Engineer: How does a small binder grip a helical surface where alanines, valines and leucines lie among charged side chains? The target is a PE domain-containing protein from Cellulomonas, and the binder is an 89-residue minibinder.

Target sequence: MPYDALPLVLRALDDVESVSRNLRGAAQTRWSSDAADRFRVALDEAHGRVHDVRIAVERTVQPVAAAGLGVGGR

Starting binder: MKEAIEQIEENIEDLEDLKKQIKEIMKNLEEDAERDIAYEKERGARRGYIEAIAAALAAKLRALETVITPIERIITKLEETVKRLKKAL

A model of the two together, with the target as the first chain:
């Protein structure tokens, strides 16, 4: 395997989208109670964290791409 | 390159914490739903309504498991990314 890790990061970003989509799906419910409300609030918080993770992973794309080109780190 | 490795390692830690958070959400949901069921039984609610709460719990636990799987895939891919970057050093 060459030292190019960029495809791994890009595929990881696809998985982040899957997490976001599945969290939104899990939040949809016909069950109505205080427990269901607490569940939705907790999922909204987790979804916000997924958004933060997406941004953080996106920030690594450029450095990983540069490493794959054999430029060498400075 | 070392900075990218450190950032990716931090992302992995955040994802492990998120996985734990999802598991805690599952545990809290189970406890809350069981409390709702006990309350409704004490109130004399119809069996069909109590069964609907139990079915919703089971469906939501399954849905949350579908969230854990892609989180684990992200972690695996980022761990492999770190390994490859470290070999390039």
């Amino acid at each position: 395997m060459p030292y190019d890790a960029l495809p791994l990061v890009l595929r990881a970003l696809d998985d982040v989208e899957s997490v976001s989509r599945n969290l939104r799906g899990a939040a949809q419910t016909r069950w109505s109670s205080d427990a269901a409300d607490r569940f939705r609030v907790a999922l909204d918080e987790a979804h916000g964290r997924v958004h933060d993770v997406r941004i953080a992973v996106e920030r690594t794309v450029q450095p990983v791409a540069a490493a794959g080109l054999g430029v060498g780190g400075r | 390159m070392k900075e990218a490795i450190e950032q990716i390692e931090e992302n992995i830690e955040d994802l492990e914490d998120l996985k734990k958070q999802i598991k805690e959400i599952m545990k809290n949901l189970e406890e809350d739903a069981e409390r709702d069921i006990a309350y409704e039984k004490e109130r004399g609610a119809r069996r069909g309504y109590i069964e609907a709460i139990a079915a919703a719990l089971a469906a939501k636990l399954r849905a949350l498991e579908t969230v854990i799987t892609p989180i684990e895939r992200i972690i695996t891919k980022l761990e492999e990314t770190v390994k490859r970057l470290k070999k390039a050093l």

Analyst: It has to cover the nonpolar patches while leaving polar groups with partners or water. Here two binder helices lie against the target, the first running from target P63 to W31, the second back past target V19 to A5. The structures are models and the effects on binding are estimates, all untested by experiment.

Engineer: Each step mutates the best design so far. How does I25→L + L29→M change binding?

Analyst: It sharply erodes predicted binding. Both first-helix positions keep their target neighbors: F39, A42 and L43 for position 25, and W31 and F39 for position 29. Binder K60 loses its hydrogen bonds to the target backbone, so the new shapes may disturb the local fit, though the contacts hardly explain so large a drop.

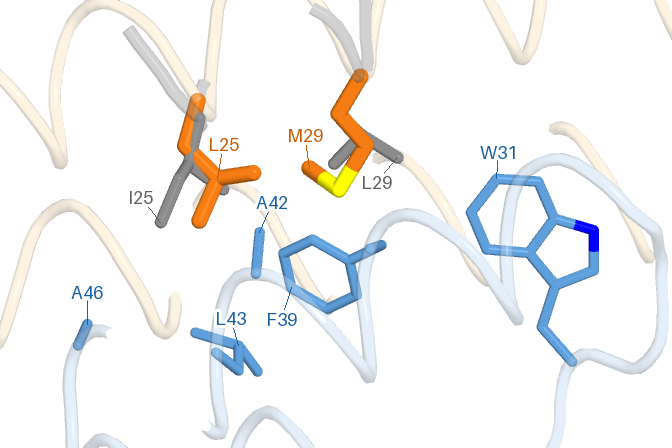
I25→L + L29→M near target W31, F39, A42 and L43, with old side chains gray, new ones orange and target residues blue. Only one of the repeated predictions is pictured each time, with dashes for its possible hydrogen bonds; the text goes by what most predictions agree on, which may be fewer bonds.

Engineer: Is binding better after Q21→R + T81→I?

Analyst: No, it's predicted to be worse. Binder Q21 touches target A46 and hydrogen-bonds to R49; arginine trades those for a salt bridge with target E45. On the second helix, position 81 keeps target A5 but exchanges V9 for V64. Either change could be responsible.

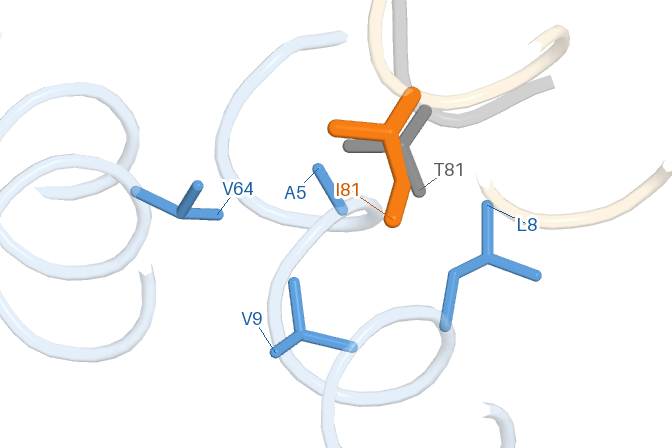
T81→I beside target A5, L8, V9 and V64.

Engineer: Would K60→M + T81→I be preferred over the best design so far?

Analyst: No, the reference is expected to bind far better. Binder K60 hydrogen-bonds to the backbone of target A26 and Q28 and lies against T29 and F39. Methionine has no amine to donate those bonds and keeps only F39. Binder I81 merely grazes target V64, suggesting a shifted pose.

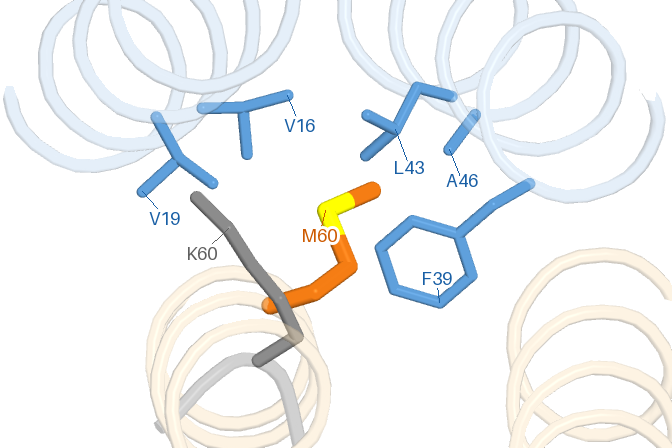
K60→M, with the old binder laid onto the new pose, near target V16, V19, F39, L43 and A46.

Engineer: Is complex formation favored or disfavored by M1→F + I71→V?

Analyst: Disfavored, in the model. The binder's first residue still meets target A67, and position 71 still meets target V19. Valine offers less nonpolar surface, but a few contacts even appear elsewhere, so the cause is unclear.

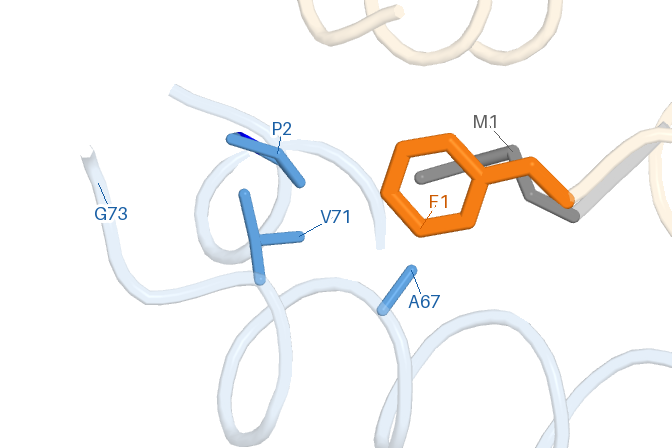
M1→F near target P2, A67 and V71.

Engineer: What does D17→S + I22→F do to binding?

Analyst: It boosts predicted binding, and both mutations carry forward. Binder I22 only brushes target L23 and A46, whereas phenylalanine settles among L23, L43, A46 and V50. Binder S17 hydrogen-bonds to target R49, which the aspartate scarcely reaches. A better-filled nonpolar hollow and a new polar contact could each help.

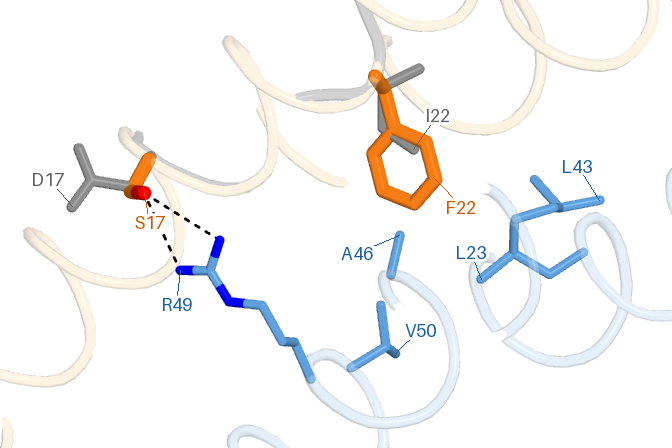
D17→S + I22→F with target L23, L43, A46, R49 and V50.

Engineer: Does binding improve after D14→Y + L57→V?

Analyst: No, the prediction is worse. Binder D14 has a backbone hydrogen bond with target R49; tyrosine also bonds to R49 and leans on it and V53. Binder V57 makes firmer contact with target W31, while binder A56 loses it. Removing a negative charge near arginine might cost something, but the contacts don't settle it.

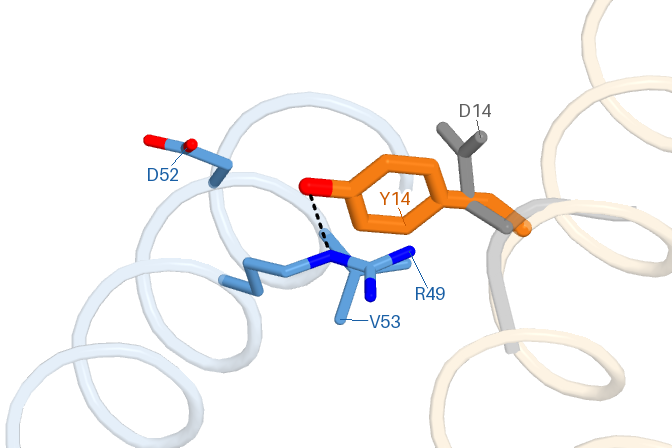
D14→Y beside target R49, D52 and V53.

Engineer: Would you prefer L18→F + E80→Q for engaging the target?

Analyst: No, the reference is predicted to bind far better. Binder L18 nestles against target A46, R49 and V50, and binder E80 touches target L8. The variant can't be placed reliably, so its contacts are unknown. The ring may crowd a leucine-sized space, but that is inference.

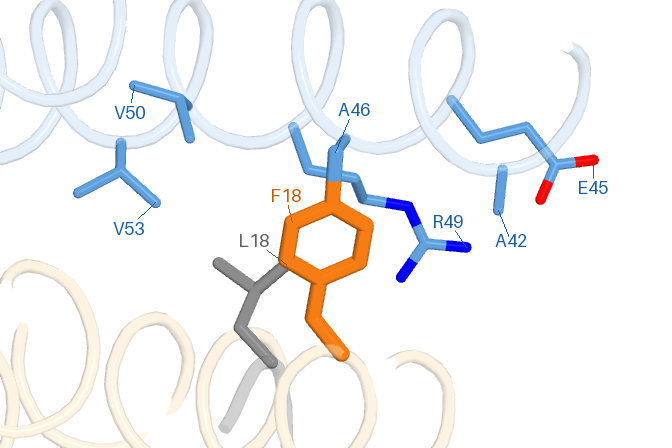
L18→F among target A42, E45, A46, R49, V50 and V53.

Engineer: Does L15→R + L57→I favor or disfavor the complex?

Analyst: It strongly disfavors the modeled complex. Binder L15 covers target V53. Arginine keeps that contact and bonds to its backbone, but brings charge onto a nonpolar patch, a plausible penalty. Binder I57 gains target W31 as binder A56 loses it, just as with valine, so that change is also suspect.

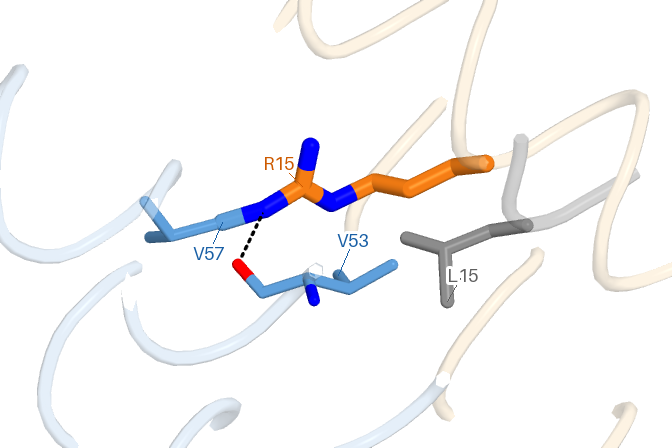
L15→R next to target V53 and V57.

Engineer: How does V67→T + T81→I affect binding?

Analyst: It erodes predicted binding. Binder position 67 moves from target N22 and L23 to V19 and L23, putting a hydroxyl among hydrocarbons. Binder I81 adds target L8 to A5 and V9. Every variant with I81 so far loses, though always alongside another mutation.

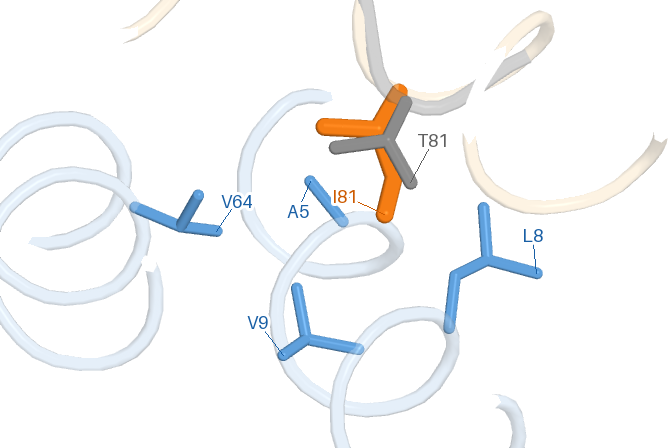
T81→I with target A5, L8, V9 and V64.

Engineer: Is binding better after N11→I + D36→E?

Analyst: Better, yes, by prediction, and both are kept. Binder position 11 still faces target A56 and V57, now with a hydrocarbon that should suit them better than an amide. Binder D36 only skims target S33 and A35 at this stage, while the longer glutamate hydrogen-bonds to S33. The credit can't be divided.

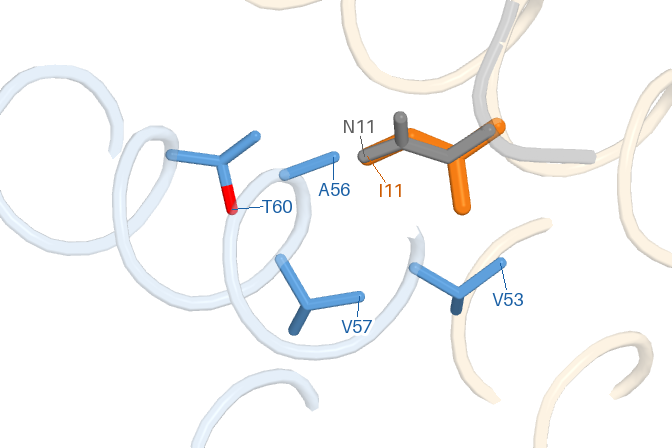
N11→I facing target V53, A56, V57 and T60.

Engineer: Would V67→L + T81→F be preferred over the best design so far?

Analyst: No, the reference binds far better in the model. Binder position 67 shifts from target N22 and L23 to V16 and V19. Binder F81 keeps target A5, drops V9 and reaches P2, L6 and V64. Binder A63, T66 and P70 all lose contacts, suggesting that the extra bulk displaces the second helix.

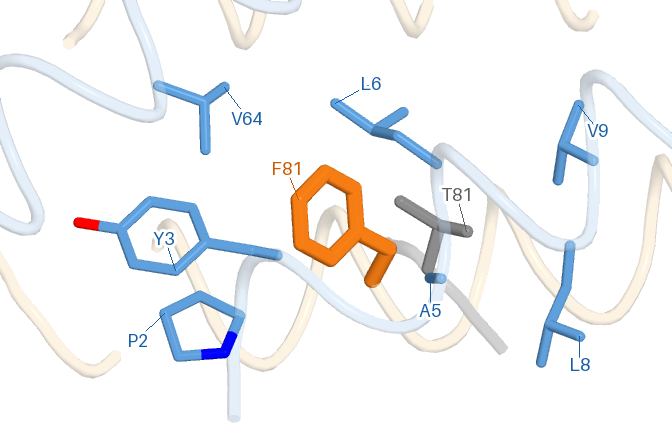
T81→F near target P2, A5, L6, V9 and V64.

Engineer: Is complex formation favored or disfavored by A4→L + K77→V?

Analyst: Neither; predicted formation is about the same, so the pair isn't kept. Binder L4 extends from target P63 to T60 and V64. Binder V77 touches target L8, giving up lysine's contacts with R11 and A12 and its salt bridge with D15. The changes may cancel, or both may matter little.

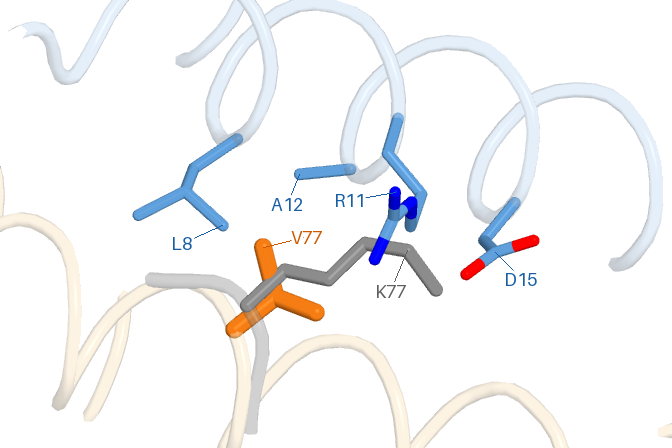
K77→V beside target L8, R11, A12 and D15.

Engineer: How does K60→S + T66→Q change binding?

Analyst: It leaves predicted binding about as is. Binder S60 keeps target F39 but loses T29 and the bonds to the A26 and Q28 backbone. Binder Q66 preserves threonine's backbone hydrogen bond with target N22. So lysine's bonds look dispensable here, and their loss alone is a poor explanation for the earlier drops.

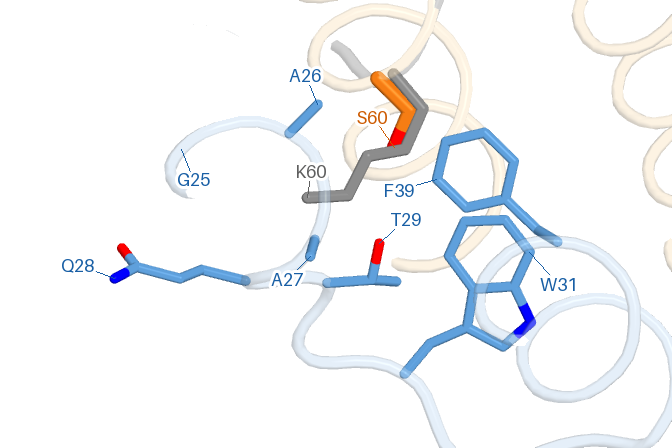
K60→S near target A26, Q28, T29, W31 and F39.

Engineer: Is binding any better after I11→Y + A33→F?

Analyst: Not better; essentially unchanged in the prediction. Binder Y11 keeps target A56 and exchanges V57 for T60. Binder F33 spreads from target W31 to A35 and A36. Meanwhile binder L18 loses target A46 and V50, and binder L29 loses W31, so the rings seem mainly to redistribute contact.

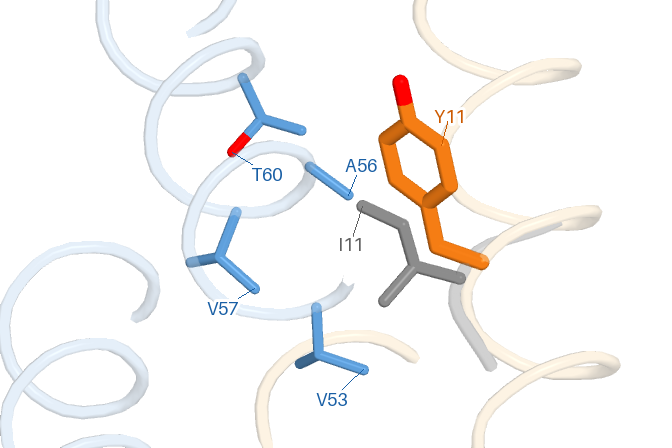
I11→Y with target V53, A56, V57 and T60.

Engineer: Would K77→R + L78→K be the preferred binder?

Analyst: No, the reference is expected to bind far better. Binder R77 retains target R11 and the D15 salt bridge but loses A12. Binder L78 also touches target A12, whereas lysine turns to V57 and hydrogen-bonds to T60. Putting a charge in that largely nonpolar space is the likelier problem.

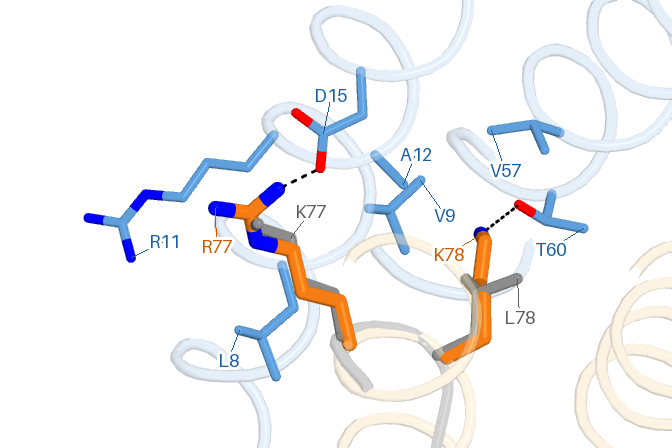
K77→R + L78→K among target R11, A12, D15, V57 and T60.

Engineer: Does A33→G + P70→L favor or disfavor complex formation?

Analyst: It favors the modeled complex, and both carry forward. Binder P70 touches only target V19 at this stage; leucine covers D15, S18 and V19. Replacing proline also restores a backbone NH, which may steady the second helix. Binder G33 nearly lets go of target W31, while binder K60 gains it. Leucine offers the more obvious explanation, but it isn't isolated.

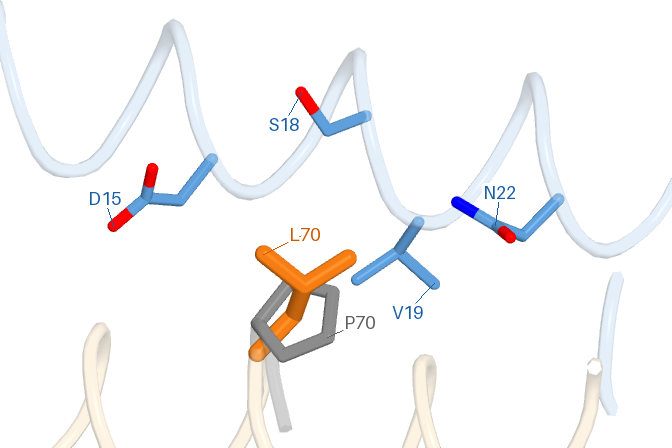
P70→L against target D15, S18, V19 and N22.

Engineer: What do F22→M + L64→V do to binding?

Analyst: They leave predicted binding roughly as is. Binder M22 keeps target L23 but loses A46 and V50, while binder V64 still meets target F39. Binder I25 regains target L43, perhaps compensating. The aromatic ring at 22 apparently isn't essential.

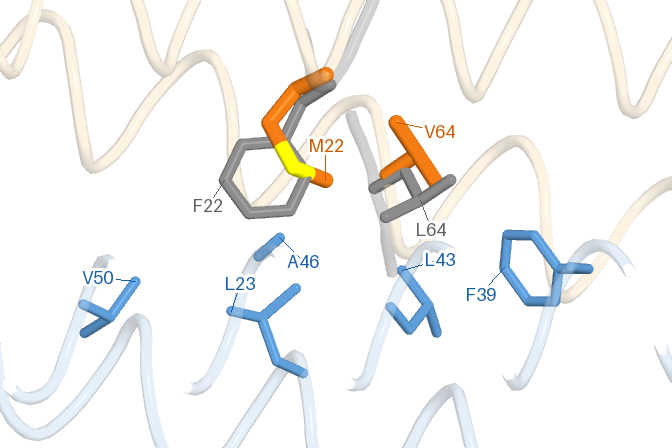
F22→M + L64→V near target L23, F39, L43, A46 and V50.

Engineer: Is binding better after L70→I + K77→R?

Analyst: Not better; it's predicted to be about the same. Binder I70 covers target D15, S18 and V19 as leucine does. Binder R77 keeps lysine's target contacts, including the D15 salt bridge, though its charge sits close to target R11. Since arginine is tolerated here, L78→K looks more responsible for the earlier large loss.

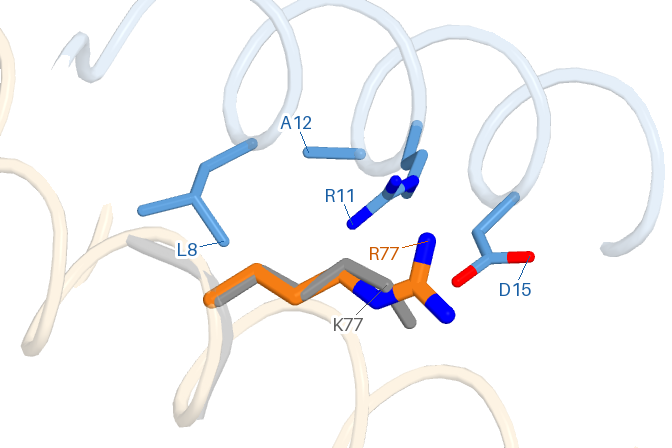
K77→R beside target L8, R11, A12 and D15.

Engineer: Which design is best overall?

Analyst: The one carrying N11→I + D17→S + I22→F + A33→G + D36→E + P70→L. It is predicted to bind far better than the start, with a confidently modeled interface.

Final binder: MKEAIEQIEEIIEDLESLKKQFKEIMKNLEEDGEREIAYEKERGARRGYIEAIAAALAAKLRALETVITLIERIITKLEETVKRLKKAL

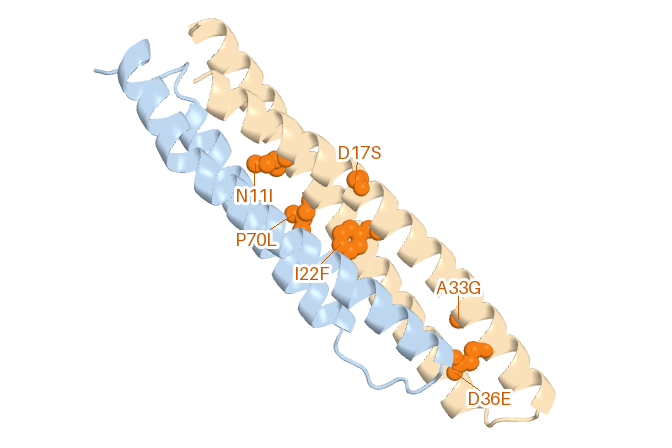
The whole final complex, with the target pale blue, the binder pale orange and side chains that differ from the start as orange spheres.

Engineer: So what does this target want from a binder?

Analyst: The predictions favor well-fitted nonpolar side chains along both helices, with the caveat that every mutation comes paired. On the first, binder I11 and L15 cover target A56, V57 and V53; binder L18 and F22 fill the area around target L23, A46 and V50; and binder I25 and L29 meet target F39 and W31. On the second, binder V67 and L70 cover target V19, binder L78 meets target A12, and the small binder T81 sits against target A5 and V9.

Polar groups are favored at the edges: binder S17 and Q21 at target R49, binder D32 and E36 at target R38 and S33, and binder R73 and K77 at target D15. Binder positions 11, 22, 60, 70 and 77 allow some substitution without predicted gain.

The predictions argue against charge at binder 15 or 78, a ring at 18, extra bulk at 81, and replacing V67 or the I25 and L29 pair. They favor matching each patch in size and polarity over simply adding contacts.